Designing a minibinder against a DUF5655 protein

The target is a DUF5655 domain-containing protein from the Micrococcaceae, and the sequence used here may be just one domain of it.

Target sequence: MSWTVDRFFAGSPEALEVYREVSRIASSFGNVEERASKSQVSFRRRRGFAFLWRPGAYVRSEVPVVLSLALPYEAASPRFKQIAHPSPGMWMHHLEITDAGQVDATVAAWMRQAFDFAA

The site is a face of strands bordered by loops and a short helix. Our binder has 64 residues in three helices and meets that face mainly with the first.

Starting binder: QSKIAIYKFLFAIMYLDFYMGDGSNEEDIKYIIKYFSKQLKKLKKEMSKKELRELFKIAIKILD

This is the structural model for those sequences.
């Protein structure tokens, strides 16, 4: 079954607006592939470095979207809801985002680092 | 609490779904399985059997 960004974000204008800002930033890095599936929209180089997903699709949640970033270190910031260490050398950072204004220069810097890590 | 564990579980399922759809790094699959097992063990301590059944229905929906 084919998924598009529009299909993935259907029913959530808030999540779509966050996607647009995340996509704008990721596209500015160059050579980024976007892929939509039933579970996520991923931003990819050699591998995925940033992922958007909607907790409200699965559980009761008022959070429109989560941005997950694969970094080679554990970032020190209270903004992350969760940080997971699922494999050696990679920490997955989960950032709950409620509006596009929260996709700021700090987030862009983390996205750039995740992009560099995916080289 | 159980919402944090649910987030970690959902991420593990989505990471597995990402692997299955992309066909990339097979070496990560053993780490993903280990991580998934760890989150499931934690959820078993924190959730009722009814809640776990509903969570597994969600996982099947993601992977299907």

Every structure and every change in binding described here is computed, and none is measured. Each round changes the parent sequence, meaning the best design so far, and is judged against it.

Round 1 makes Phe11→Leu and Leu63→Ile. In helix 1, Phe11 rests on the target's His94, while Leu63 in helix 3 has no lasting contact. What is the net effect on binding?

Result: a predicted net loss. No reliable bound structure emerges, so contacts cannot explain it, though leucine may be a poor substitute for the ring.

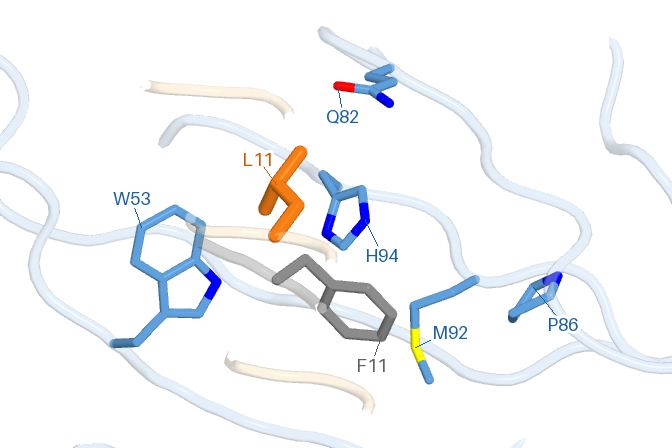
Phe11→Leu near the target's Trp53, Met92 and His94, with the old side chain gray, the new one orange and target residues blue. Dashes in these pictures mark polar contacts in a single prediction; the description keeps to bonds found in a majority of the models.

Round 2 makes Tyr19→Gln, at a helix 1 position with no consistent hold on the target. What would you expect?

Result: expect stronger binding, probably. Gln19 only grazes the target's Met90, but the binder's Tyr7, Leu10 and Phe11 gain packing, so the benefit may be indirect. This becomes the parent sequence.

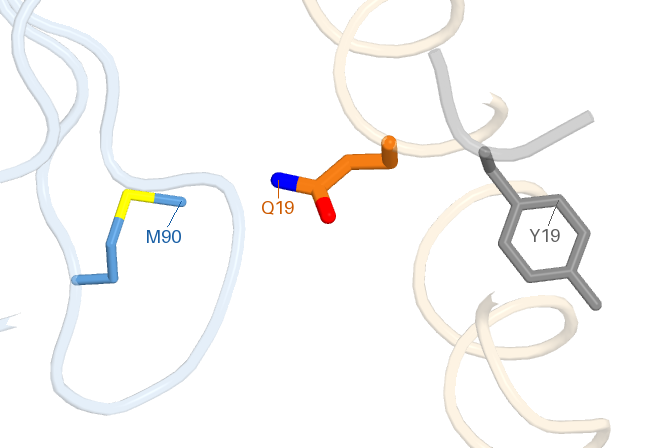
Tyr19→Gln beside the target's Met90.

Round 3 pairs Phe18→Ser with Tyr35→Phe. Phe18 lies against a target patch including Phe51, Trp53 and Met92, and Tyr35 in helix 2 leans on the target's Pro86. Is the variant a weaker or stronger partner?

Result: weaker, the prediction suggests. Phe35 keeps its packing, whereas Ser18 hardly reaches the target. Uncovering a hydrophobic patch plausibly contributes.

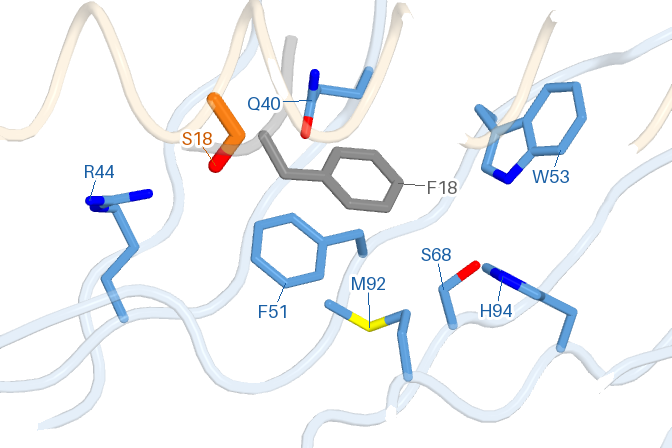
Phe18→Ser among the target's Phe51, Trp53 and Met92.

Round 4 makes Phe11→Asn and Asp17→Asn. Phe11 now contacts the target's Trp53, Lys81, Gln82 and His94, and Asp17 hydrogen-bonds to its Ser39 and Gln40. Is binding better, or not?

Result: not. It is predicted to be far worse, with no trustworthy placement of the binder. A small polar amide probably cannot replace the ring, although the lost charge may also matter.

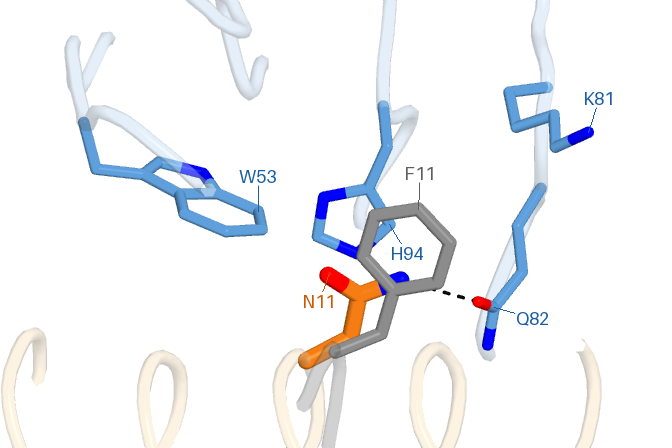
Phe11→Asn near the target's Trp53, Lys81, Gln82 and His94.

Round 5 makes Lys8→Glu and Tyr15→Arg in helix 1. Lys8 brushes the target's Gln82, and Tyr15 covers its Pro86 and Met90. What is the net effect?

Result: a net loss in computed binding. Glu8 hydrogen-bonds to the target's Gln82, but Arg15 makes only glancing contact. The binder shifts, bringing its Lys3 near the target's like-charged Lys81. Arginine may be ill suited to this methionine-lined surface.

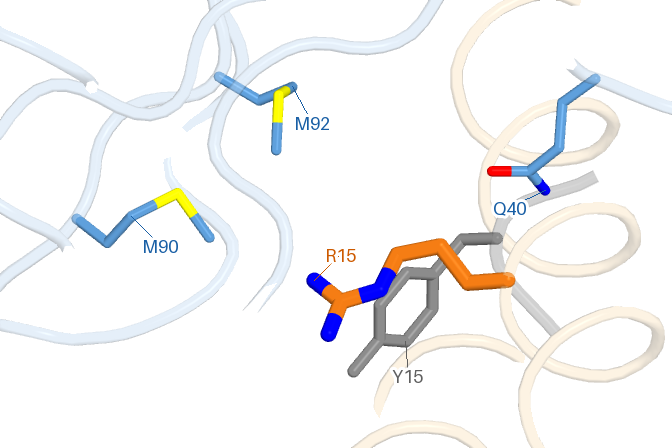
Tyr15→Arg near the target's Gln40, Met90 and Met92, with the old binder overlaid on the new pose.

Round 6 makes Met14→Leu and Asp22→Thr. Met14 sits on the target's Trp53. Asp22 forms a salt bridge with its Arg44, touches Arg47 and hydrogen-bonds to the Gly48 backbone. What should we expect?

Result: expect much weaker binding. Leu14 still packs on the target's Trp53, but neutral Thr22 gives up the aspartate's contacts and merely skims the target's Arg35. Lost charge pairing is a likely cause, though neither change is tested alone.

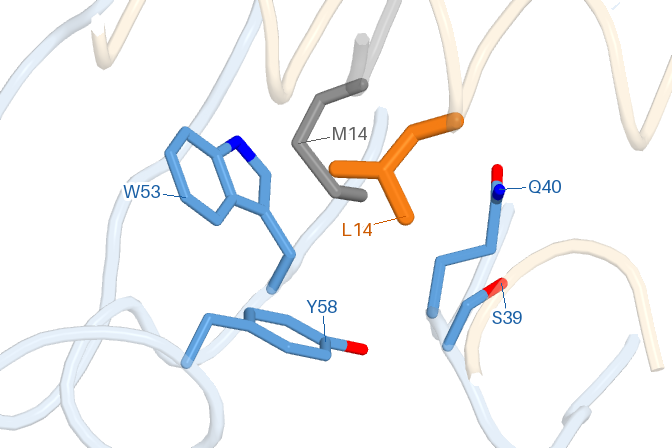
Met14→Leu beside the target's Ser39, Gln40 and Trp53.

Round 7 combines Lys3→Glu, Lys8→Ala and Phe11→Trp. Lys3 has no stable contact, Lys8 just reaches the target's Gln82, and Phe11 lies against its Trp53, Lys81, Gln82 and His94. Weaker partner or stronger?

Result: stronger, it appears from the prediction. Glu3 forms a salt bridge with the target's Lys81, Ala8 stays marginal, and Trp11 spreads over the target's Ala84, Pro86, Met92 and His94. Both charge pairing and the broader ring could help. All three changes carry forward.

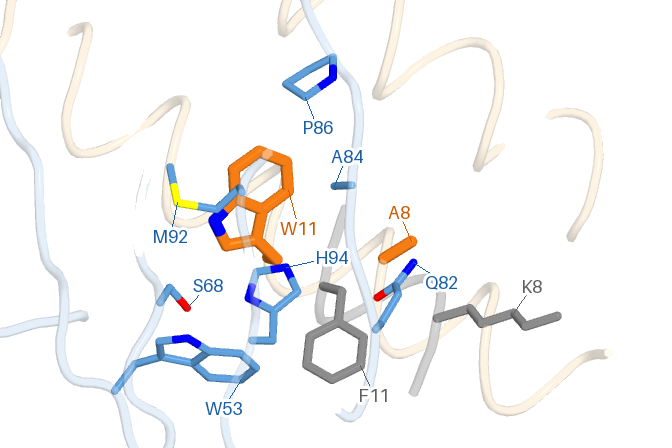
Phe11→Trp and Lys8→Ala near the target's Gln82, Ala84, Pro86, Met92 and His94.

Round 8 makes Trp11→Phe, Asp17→Glu and Tyr35→Phe. Trp11 holds the patch just described, Asp17 hydrogen-bonds to the target's Ser39, and Tyr35 packs against its Ala84 and Pro86. Does binding improve?

Result: no, the computed binding is far worse. Glu17 bonds to the target's Ser39 and Gln40, and Phe35 keeps its packing. Phe11 leaves the target's Ala84 and Pro86 for Trp53 and Ser68, which makes it a suspect.

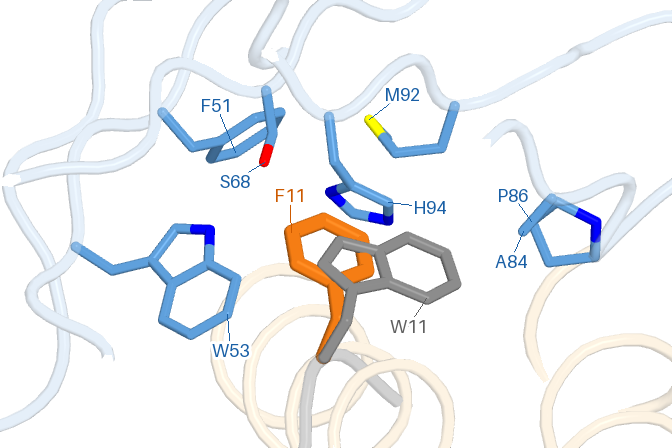
Trp11→Phe among the target's Trp53, Ser68, Ala84, Pro86, Met92 and His94.

Round 9 makes Trp11→Phe alone, replacing the ring that spans the target's Ala84, Pro86, Met92 and His94. What is the net effect?

Result: a large predicted loss. Phe11 again keeps the target's Met92 and His94 but misses Ala84 and Pro86. This isolates the value of tryptophan, whose larger ring seems to bridge both areas.

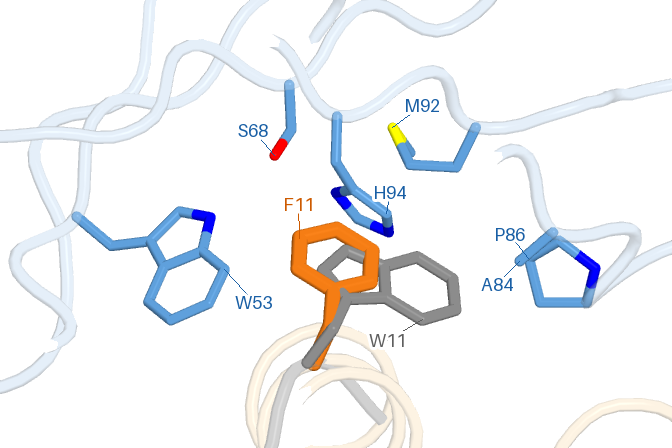
Trp11→Phe near the target's Ala84, Pro86, Met92 and His94.

Round 10 makes Asp28→Tyr and Ile58→Gln. Asp28 in helix 2 has a salt bridge with the target's Arg47, and Ile58 in helix 3 rests on the target's Tyr58. What would you expect?

Result: expect weaker binding, likely. Tyr28 scarcely meets the target's arginine, while Gln58 keeps the contact with a more polar side chain. Either could be costly.

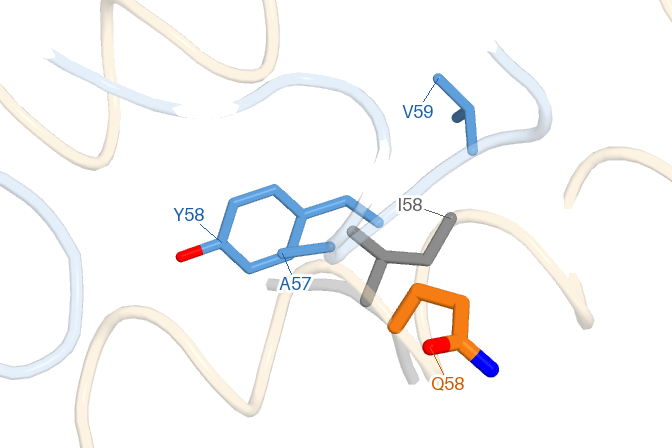
Ile58→Gln beside the target's Ala57, Tyr58 and Val59.

Round 11 joins Asp28→Tyr to Tyr35→Phe. These residues contact the target at Arg47 and at Ala84 and Pro86, respectively. Is this a weaker or stronger partner?

Result: much weaker, as modelled. Tyr28 trades the salt bridge for packing on the target's Ser87, and Phe35 packs as before. The missing charge may contribute, as may Trp11 losing touch with the target's Ala84.

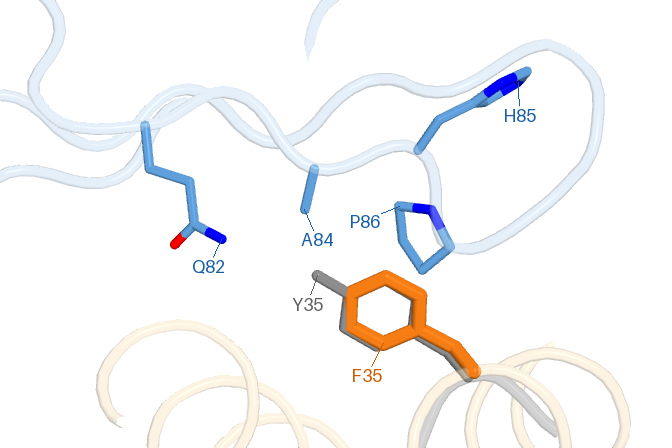
Tyr35→Phe near the target's Gln82, Ala84, His85 and Pro86.

Round 12 makes Trp11→Ser, Tyr35→Ser and Lys61→Leu. Both rings touch the target's Ala84 and Pro86, while Lys61 in helix 3 packs on its Tyr58 and makes a backbone hydrogen bond with its Lys38. Is binding better, or not?

Result: not. It is predicted to be far worse, and no dependable complex is found. Removing both rings presumably strips away too much packing.

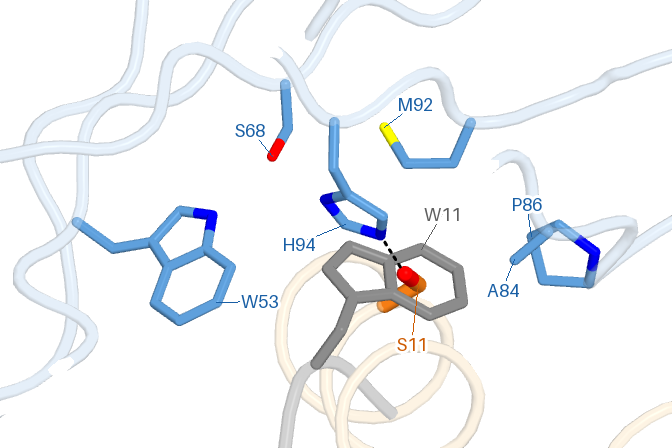
Trp11→Ser near the target's Ala84, Pro86, Met92 and His94.

Round 13 makes Gly21→Glu in helix 1 and Ile32→Thr in helix 2. Gly21 has no regular contact, and Ile32 grazes the target's Pro86. What is the net effect?

Result: a predicted net gain, and both changes enter the parent sequence. Glu21 lightly touches the target's Arg35, Thr32 has no persistent contact, and Asp22 loses a salt bridge to that arginine. The contacts explain little, though glutamate generally favors a helix more than glycine does.

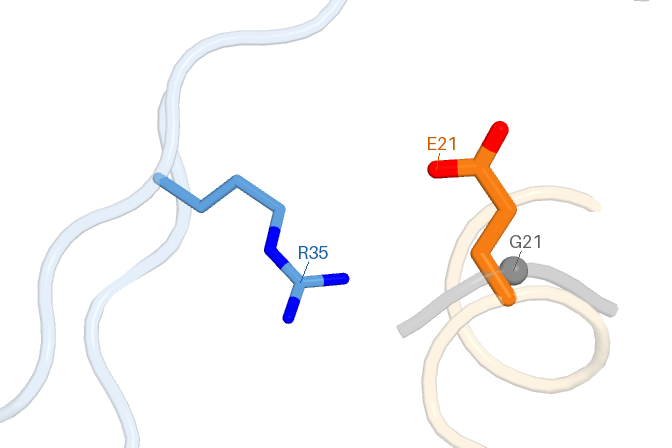
Gly21→Glu beside the target's Arg35.

Round 14 makes Tyr7→Phe and Lys61→Asp. Tyr7 packs against the target's Trp53, Lys81 and His94 and hydrogen-bonds to its Glu96. Lys61 has a backbone hydrogen bond with the target's Lys38. What should we expect?

Result: expect stronger binding, probably. Phe7 forfeits its hydrogen bond but adds the target's Val66 and Gln82, and Asp61 keeps the backbone bond while adding a salt bridge to the target's Lys38. Closer packing and complementary charge may share the credit. Both changes are kept.

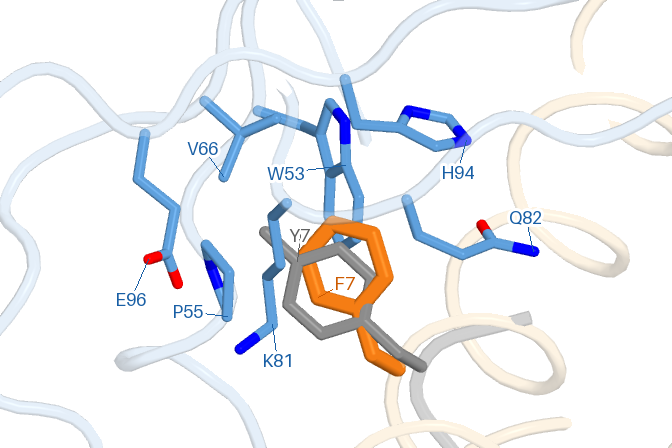
Tyr7→Phe among the target's Trp53, Val66, Lys81, Gln82, His94 and Glu96.

Round 15 makes Tyr35→Phe alone. In this parent sequence, Tyr35 hydrogen-bonds to the target's Gln82 besides packing on its Ala84 and Pro86. Weaker partner or stronger?

Result: weaker, by prediction. Phe35 retains the packing but loses the hydrogen bond, suggesting that this hydroxyl is useful.

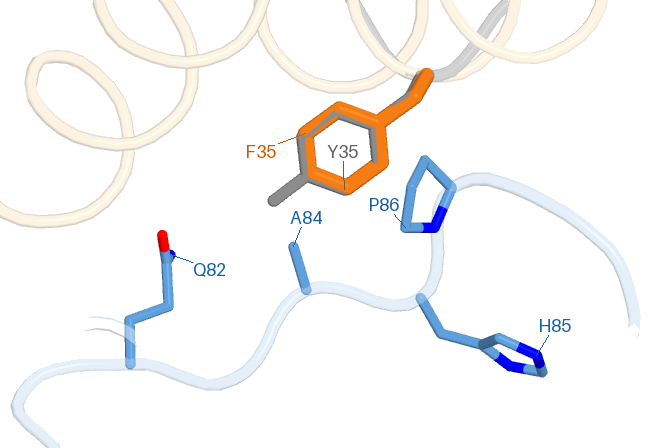
Tyr35→Phe beside the target's Gln82, Ala84 and Pro86.

Round 16 makes Tyr31→Phe together with Tyr35→Phe. Tyr31 in helix 2 lies on the target's Ser87 and Pro88, and Tyr35 has the contacts just described. Does binding improve?

Result: no, it is computed to be worse. Phe31 extends to the target's His85 and Pro86, and Thr32 gains hydrogen bonds to that proline's backbone. These apparently fail to offset the losses, which again include the bond to the target's Gln82.

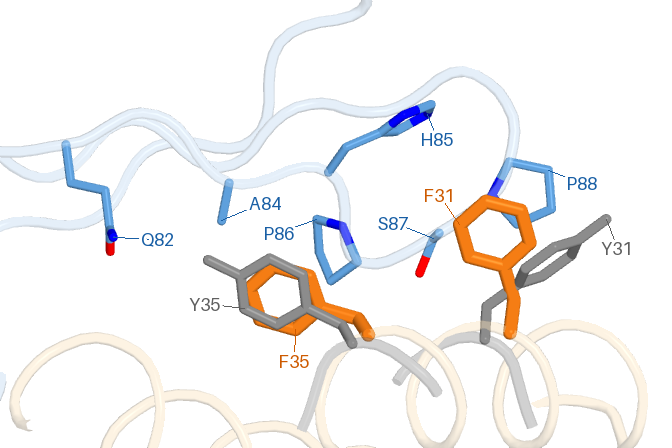
Tyr31→Phe and Tyr35→Phe along the target's Gln82, Ala84, Pro86, Ser87 and Pro88.

The best design comes from round 14 and carries Lys3→Glu, Tyr7→Phe, Lys8→Ala, Phe11→Trp, Tyr19→Gln, Gly21→Glu, Ile32→Thr and Lys61→Asp. It is predicted to bind far better than the start, with a confidently modelled interface.

Final binder: QSEIAIFAFLWAIMYLDFQMEDGSNEEDIKYTIKYFSKQLKKLKKEMSKKELRELFKIAIDILD

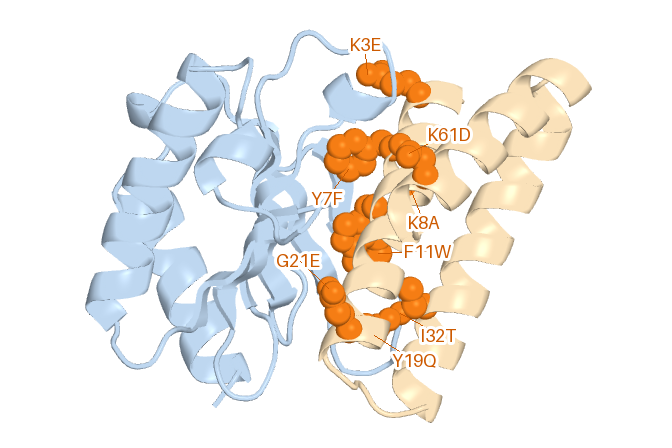
The final complex, with the target pale blue, the binder pale orange and side chains that differ from the start as orange spheres.

So what does this target want? The predictions favor a hydrophobic face on helix 1, made of Phe7, Leu10, Trp11, Met14, Tyr15 and Phe18, covering the target's Phe51, Trp53, Met92 and His94. The binder's Tyr31 and Tyr35 lie along the target from Ala84 to Pro88, and its Ile58 and Ile62 rest on the target's Tyr58. The firmest preferences are tryptophan at binder position 11 and tyrosine at 35, each tested alone against phenylalanine.

Around that core, the predictions favor acidic side chains, though these were only tested alongside other changes. The binder's Glu3, Glu21, Asp22 and Asp61 pair with the target's Lys81, Arg35, Arg44 and Lys38, respectively, and its Asp17 hydrogen-bonds to the target's Ser39. The same predictions argue against small or charged replacements for the central rings, neutralizing the binder's Asp22 or Asp28, and removing the hydroxyl from Tyr35.